Target, a DUF7079 domain-containing protein from Pseudomonas: MKRELSPAELYELRATLSWIFVHTGVDFPYIASKVEGYDPEQIKDILYAEVAVICAGNLECVLPPNWTGFDPDALNQDIEQMLLAIQNSWIRRQLHKMHAAWLRYSYREVWDDITAHCEGWR

Starting design, an 82-residue minibinder: GYRWRNFPPDARRLAREYFRAFVRAVREEGRRRGLPDLAEEIVREAEAEFAELLRTNERINPRAFAEFLERMLPILRRLERA

Structure prediction before any mutation:
Amino acid sequence: MKRELSPAELYELRATLSWIFVHTGVDFPYIASKVEGYDPEQIKDILYAEVAVICAGNLECVLPPNWTGFDPDALNQDIEQMLLAIQNSWIRRQLHKMHAAWLRYSYREVWDDITAHCEGWR
Amino acid sequence: GYRWRNFPPDARRLAREYFRAFVRAVREEGRRRGLPDLAEEIVREAEAEFAELLRTNERINPRAFAEFLERMLPILRRLERA
């Protein structure tokens, strides 16, 4: 049974995982230290179905619009608006599922790098 | 930031698999709503957009796929509004 995450926990996890999508080096040991206390399936879902959906476009930008970090408040608000939209629309739900599955595949090495530093997940 | 390093050399096959599953879901939803003809019209338009994605993108990176999904939304909302 997966533990329900508090709003404060979700806020911090989303912010932490968003650093993966900034145009600076990624501190995977630090990210792992922040997520290893949680269920890996919940973290994987947050990473690919919420954070990457909003943030992965930044890595493909020729002019990097975000090289200093994502605003956690804006990120959390954008994710919550997306989740409300997919809750209320079958079409948006199907598109979101396809997008998240695509990102799980495209950025699969991100998950590998996180898990390499999460001793308790093995 | 993380850099894409092992993006598949030909993600086109996987995109086709995902798109086919999506088409099946649209057709099933059309049947459920009693709107099979509208669902087929929507599928034809979605297929045209997907064909354009494949034609204009030798590699289908995350941004190109996200933009394709954004273009799909207004086409597909017709089923919701019917």
């Amino acid at each position: 049974m997966k533990r329900e995450l508090s709003p404060a926990e979700l806020y911090e996890l989303r912010a932490t995982l968003s650093w993966i999508f900034v145009h600076t080096g990624v501190d995977f040991p630090y990210i792992a230290s922040k997520v290893e206390g949680y269920d890996p399936e919940q973290i994987k879902d947050i990473l690919y179905a919420e954070v990457a959906v909003i943030c992965a476009g930044n890595l493909e930008c020729v002019l990097p619009p975000n090289w200093t970090g994502f605003d956690p408040d804006a990120l959390n608000q954008d994710i919550e608006q997306m989740l409300l939209a997919i809750q209320n629309s079958w079409i948006r739900r199907q598109l979101h599922k396809m997008h998240a599955a695509w990102l799980r595949y495209s950025y699969r090495e991100v998950w590998d790098d996180i898990t390499a530093h999460c001793e308790g997940w093995r | 930031g993380y850099r894409w390093r092992n993006f598949p050399p030909d993600a086109r096959r996987l995109a086709r698999e995902y798109f086919r599953a999506f088409v099946r879901a649209v057709r099933e939803e059309g049947r459920r709503r009693g709107l099979p003809d509208l669902a087929e019209e929507i599928v034809r338009e979605a297929e045209a957009e997907f064909a354009e994605l494949l034609r204009t993108n030798e590699r289908i990176n995350p941004r190109a796929f996200a933009e394709f999904l954004e273009r799909m939304l207004p086409i597909l909302r017709r089923l919701e509004r019917a």

The site is a mostly helical stretch of the target from Ser89 to Glu109, together with its Glu60. It offers aliphatic side chains (Ile91, Leu95, Met98) followed by aromatic ones (Trp102, Tyr105, Tyr107), which the binder covers with its first and third helices and two loops. All structures and outcomes here are a model's predictions, plausible but unverified by experiment. Each step makes one mutation in the current lead, the best binder so far.

Step 1. How does phenylalanine in place of Met72 change binding?

Result: It erodes predicted binding. Met72, in the third helix, only grazes the target's Leu95. An aromatic ring may be too bulky here, but the variant cannot be placed reliably on the target, so the cause is uncertain.

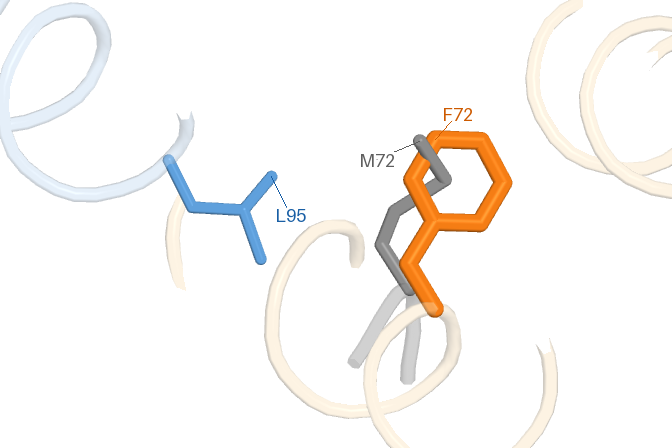
Phenylalanine (orange) in place of Met72 (gray), beside the target's Leu95 (blue). Throughout, dashed lines are the polar contacts of just the one model drawn; only those that persist from model to model count as bonds in the text.

Step 2. Is histidine in place of Asn6 tolerated without loss of affinity?

Result: Yes, predicted affinity is about the same. This loop asparagine just brushes the target's Glu109, and histidine makes no lasting contact, so there seems little to lose.

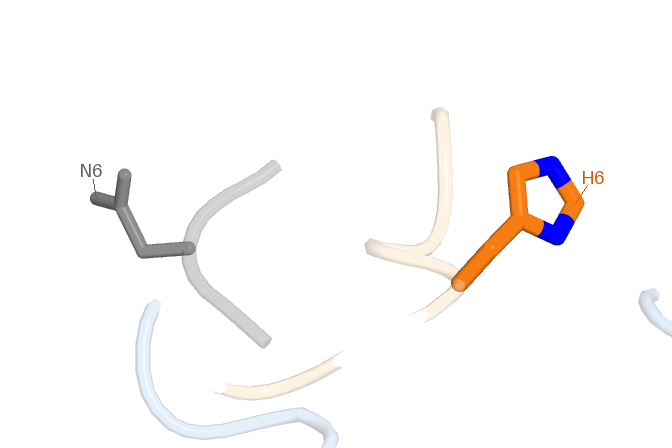
Histidine in place of Asn6, with the old binder overlaid and no target residue near enough to draw.

Step 3. What affinity change is expected with alanine in place of Asn6?

Result: None to speak of. Alanine also gives up the faint touch on the target's Glu109, suggesting that the asparagine's amide contributes little in this design.

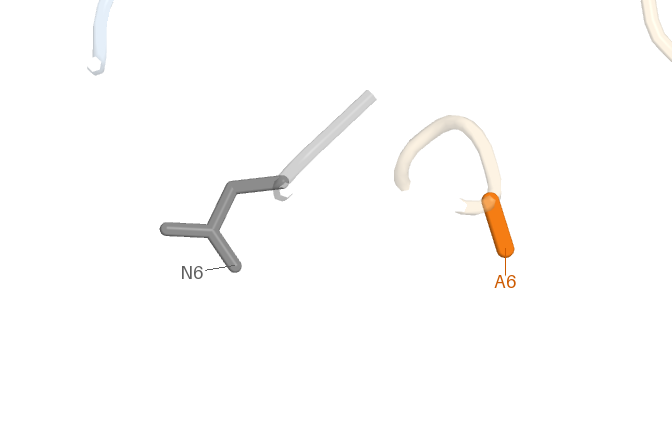
Alanine in place of Asn6, with the old binder overlaid and no target residue in range.

Step 4. Does the binder gain or lose affinity with arginine in place of Leu73?

Result: Neither, by prediction. This third-helix leucine rests against the target's Arg92 and Leu95. Arginine brings a like charge near the former but still meets the latter, so its long aliphatic stem may stand in for leucine.

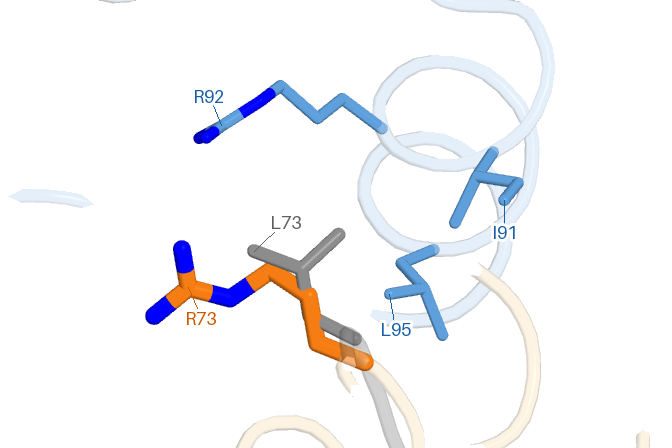
Arginine in place of Leu73, with the target's Ile91, Arg92 and Leu95.

Step 5. With tyrosine in place of Met72, is binding tighter or looser than in the current lead?

Result: Looser, in the model. Methionine lightly touches the target's Leu95, whereas the tyrosine variant has no trustworthy bound structure. Both aromatic replacements fare poorly, hinting that a rigid ring does not fit.

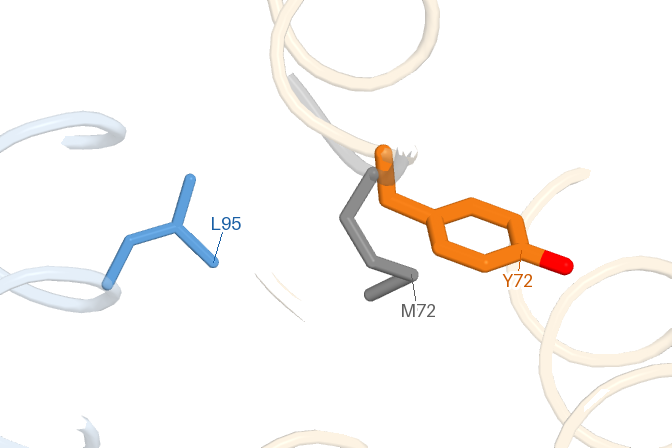
Tyrosine in place of Met72, beside the target's Leu95.

Step 6. What does arginine in place of Pro62 do to binding?

Result: It leaves predicted binding much as it is. Pro62, at the start of the third helix, lies against the target's Tyr107. Arginine keeps that contact, reaches the target's Glu60 and Ser106, and hydrogen-bonds to the latter's backbone. Losses may offset this: the binder's Ala15 and Arg63 leave the target's Trp102 and Glu60, respectively, and the binder's Glu80 loses its bond to the target's Trp90 backbone.

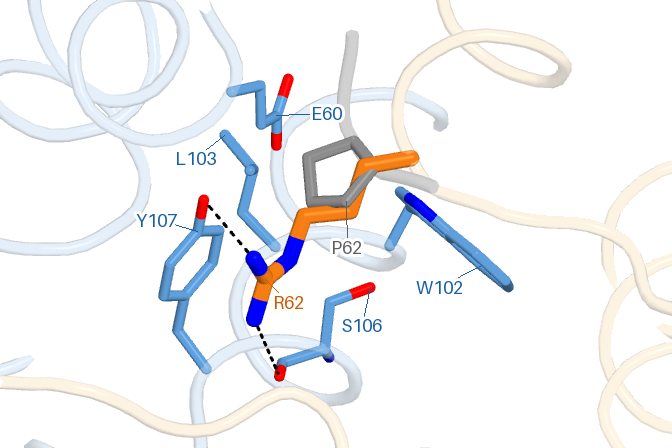
Arginine in place of Pro62, with the target's Glu60, Trp102, Leu103, Ser106 and Tyr107.

Step 7. Can the binder take proline in place of Asn61 without losing affinity?

Result: Yes, and predicted affinity even improves greatly. Asn61, in the loop before the third helix, sits against the target's Glu60, while proline only skims that residue and the target's Trp102. The gains lie elsewhere: the backbones of the binder's Ala11, Ile60 and Arg63 now hydrogen-bond to the target's Tyr105, Trp102 and Glu60, respectively. Proline restricts backbone rotation and may hold the loop in a shape that seats the binder better. This variant becomes the current lead.

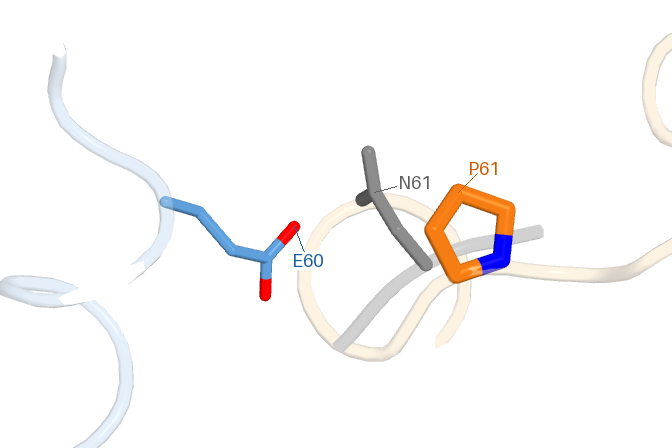
Proline in place of Asn61, beside the target's Glu60.

Step 8. How much is affinity expected to shift with leucine in place of Met72?

Result: Hardly at all. In the current lead Met72 nestles against the target's Leu95, and leucine does likewise, though the binder's Ala11 loses its bond to the target's Tyr105. A similarly sized aliphatic side chain appears acceptable.

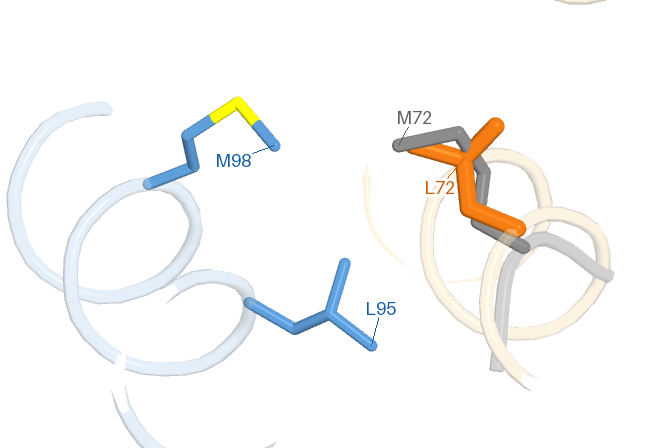
Leucine in place of Met72, with the target's Leu95 and Met98.

Step 9. Is affinity gained or lost with tyrosine in place of Leu76?

Result: A large loss is predicted. This third-helix leucine contacts the target's Ile91 and Leu95. Tyrosine keeps only Ile91, which the binder's Phe22 now also meets. A broad ring with a polar tip probably suits this aliphatic patch poorly.

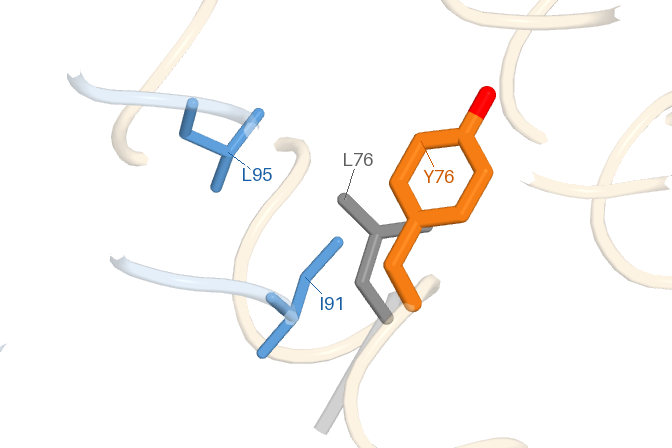
Tyrosine in place of Leu76, with the target's Ile91 and Leu95.

Step 10. How does alanine in place of Pro62 affect binding?

Result: Modelled binding stays about level. Proline touches the target's Glu60 and Tyr107. Alanine keeps the tyrosine contact and hydrogen-bonds to the glutamate through its backbone, plausibly using the amide hydrogen that proline lacks. The binder's Ala11 also settles against the target's Tyr105.

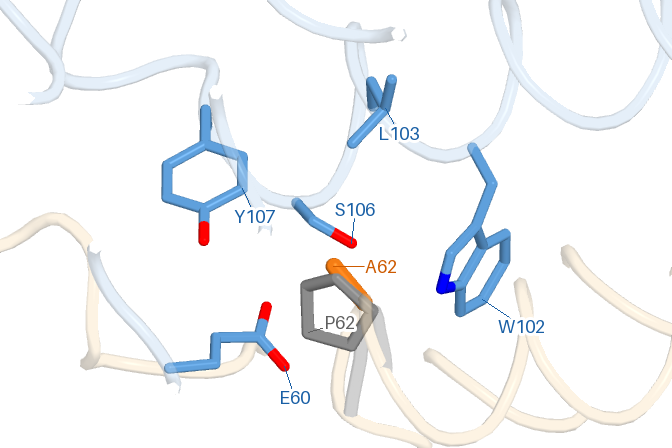
Alanine in place of Pro62, with the target's Glu60, Trp102, Leu103, Ser106 and Tyr107.

Step 11. Is leucine in place of Ile60 tolerated?

Result: No, predicted affinity falls sharply. This loop isoleucine presses against the target's Trp102 and hydrogen-bonds to it through the backbone. Leucine keeps the packing but loses the bond, and the binder's Ala11 shifts its packing from the target's Trp102 to Tyr105. Isoleucine branches closer to the backbone, which may help set the loop's shape.

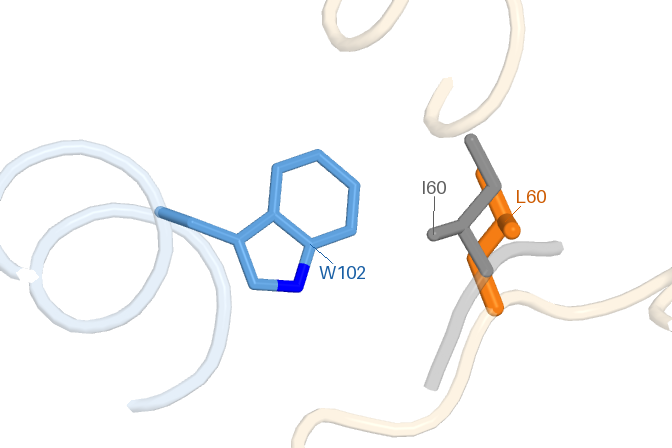
Leucine in place of Ile60, beside the target's Trp102.

Step 12. What is the expected affinity change with methionine in place of Leu76?

Result: Next to none. Methionine keeps the target's Ile91 and gives up its Leu95, while the binder's Trp4 leaves the target's Tyr107. Tyrosine here also gives up Leu95, so its penalty more likely reflects shape or polarity than that missing contact.

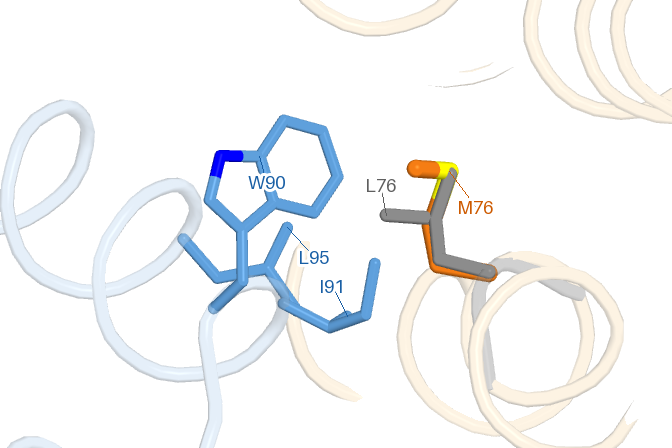
Methionine in place of Leu76, with the target's Trp90, Ile91 and Leu95.

Step 13. Does tryptophan in place of Ile60 raise or lower affinity?

Result: It lowers computed affinity greatly. Like leucine, tryptophan still lies against the target's Trp102 but loses the backbone hydrogen bond. Hydrophobic contact alone does not appear to be enough here.

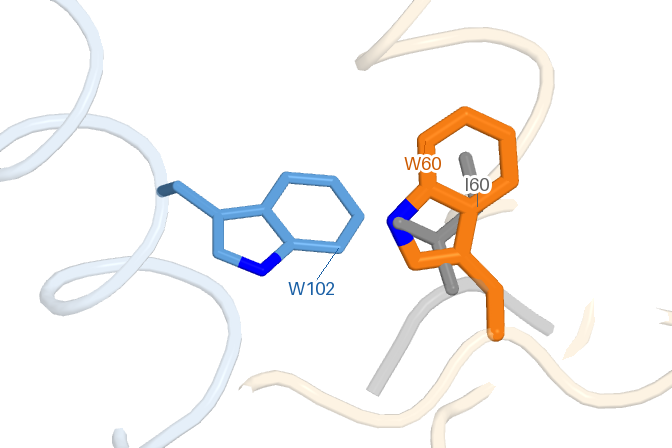
Tryptophan in place of Ile60, beside the target's Trp102.

Step 14. Does the binder hold more tightly or more loosely with phenylalanine in place of Trp4?

Result: Neither; it is predicted to bind about as well. This loop tryptophan touches the target's Tyr107 and hydrogen-bonds to the target's Ser106 backbone. Phenylalanine cannot donate that bond but leans on both residues, which may compensate.

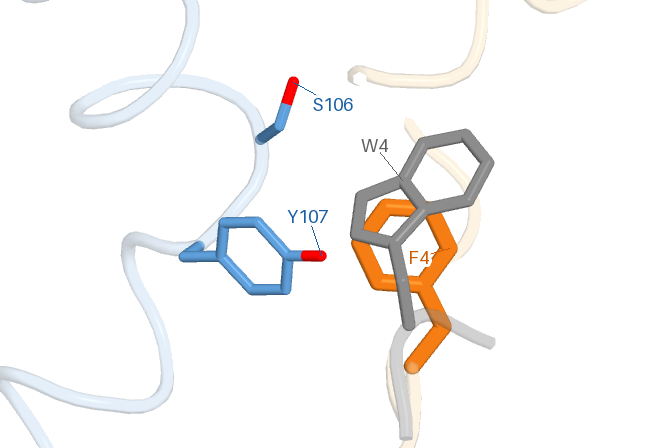
Phenylalanine in place of Trp4, with the target's Ser106 and Tyr107.

Step 15. How does binding respond to lysine in place of Ile60?

Result: Predicted binding erodes severely. Both the packing and the bond to the target's Trp102 disappear, and lysine finds no stable partner. The binder's Arg63 loses its bond to the target's Glu60, as does the binder's Glu80 to the target's Trp90 and Ile91 backbones. New contacts from the binder's Ala11 and Pro61 to the target's Tyr105 and Trp102 do not make up for this. A flexible, charged residue here seems to unsettle even distant parts of the interface.

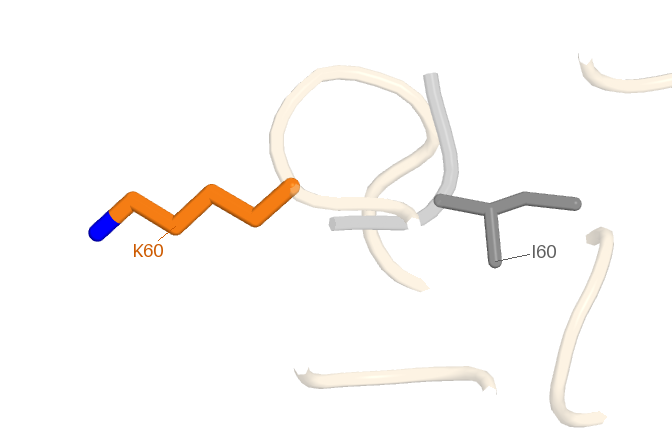
Lysine in place of Ile60, with the old binder overlaid and no target residue near enough to draw.

Step 16. Is affinity preserved with glutamate in place of Gly1?

Result: Yes, it is essentially unchanged in the model. Glycine shares a backbone-to-backbone hydrogen bond with the target's Thr24, whereas glutamate has no persistent contact. The binder's Ala11 gains packing against the target's Tyr105, and the bond at the chain's tip appears dispensable.

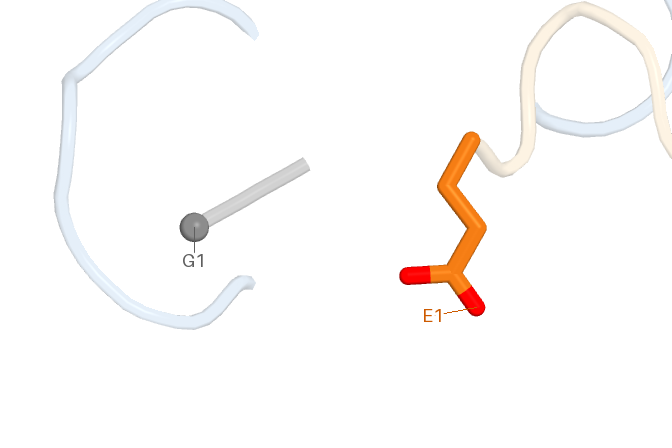
Glutamate in place of Gly1, with the old binder overlaid and no target residue in range.

Step 17. What should happen to affinity with lysine in place of Arg63?

Result: No real change is expected. Both residues, early in the third helix, touch the target's Glu60 and bond to it through the backbone, and both offer a complementary positive charge. The binder's Ala11 loses its bond to the target's Tyr105 without evident cost.

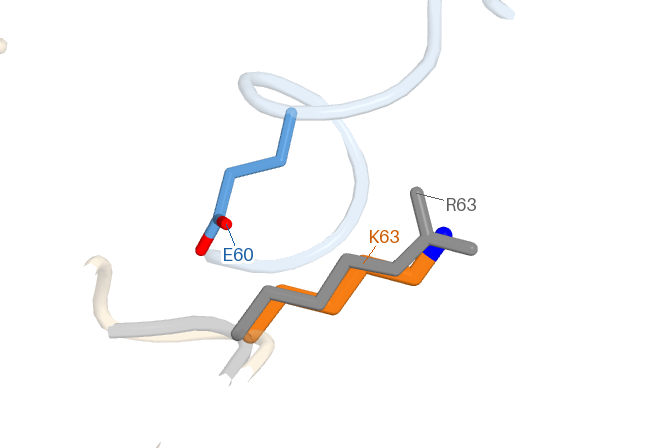
Lysine in place of Arg63, beside the target's Glu60.

Step 18. Does the variant with aspartate in place of Phe7 gain or lose affinity?

Result: It gains predicted affinity. Although this loop phenylalanine touches the target in the starting design, it has no consistent contact in the current lead. Aspartate's backbone hydrogen-bonds to the target's Tyr105, which the binder's Pro8 no longer touches. The binder's Arg3 also gains bonds to the target's Ile20 and Thr24 backbones and packing against its Val26. Exchanging an idle ring for a small polar group may let the loop settle more favorably. This variant becomes the current lead.

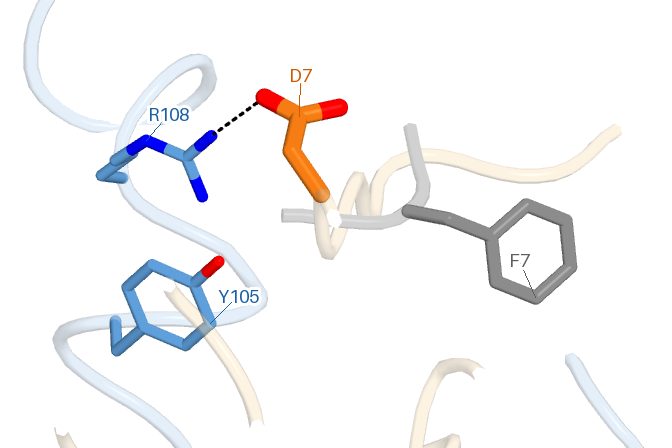
Aspartate in place of Phe7, with the old binder overlaid, beside the target's Tyr105 and Arg108.

Step 19. Does isoleucine in place of Leu69 tighten or loosen binding?

Result: Neither, according to the model. This third-helix leucine meets the target's Met98 and His99, and isoleucine trades the methionine for the target's Leu95. The binder's Tyr18 and Phe65 pick up the target's Met98 and His99, respectively, so the packing seems merely redistributed.

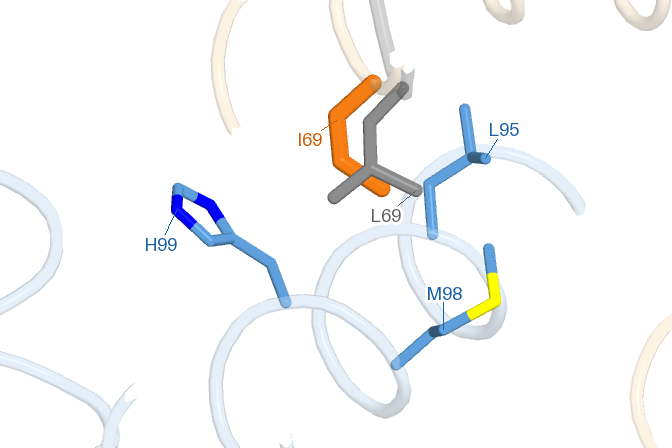
Isoleucine in place of Leu69, with the target's Leu95, Met98 and His99.

The best design overall carries proline in place of Asn61 and aspartate in place of Phe7, and is predicted to bind far better than the start. Its sequence is: GYRWRNDPPDARRLAREYFRAFVRAVREEGRRRGLPDLAEEIVREAEAEFAELLRTNERIPPRAFAEFLERMLPILRRLERA

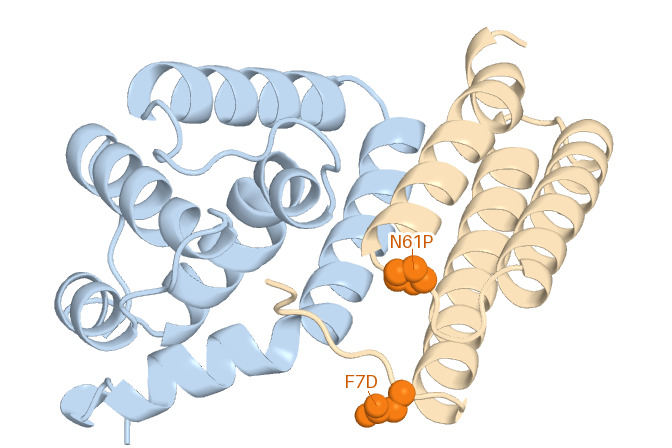
The final complex, with the target pale blue, the binder pale orange and the binder's Asp7 and Pro61 side chains as orange spheres.

The predictions favor a binder that surrounds the target's Trp102 with close packing and a well-placed backbone. The binder's Ala11, Ala15, Tyr18, Ile60 and Phe65 all meet that ring in the confidently modelled final interface. Binder position 60 favors isoleucine, since leucine, tryptophan and lysine each lose the backbone bond and fare far worse. Proline at 61 and aspartate at 7 appear to help by positioning loops, the latter letting the binder's Arg3 reach the target's backbone around Thr24.

Along the target's Ile91 and Leu95, the predictions favor nonaromatic hydrophobic side chains: leucine or methionine at binder positions 72 and 76, avoiding phenylalanine or tyrosine at 72 and tyrosine at 76. At the edges, the binder's Glu80 hydrogen-bonds to the target's Ser89, Trp90 and Ile91, and the binder's Arg5 forms a salt bridge with the target's Glu109, though neither is tested by mutation. Binder positions 1, 4, 6, 62, 63, 69 and 73 accept the replacements tried with little change in predicted affinity.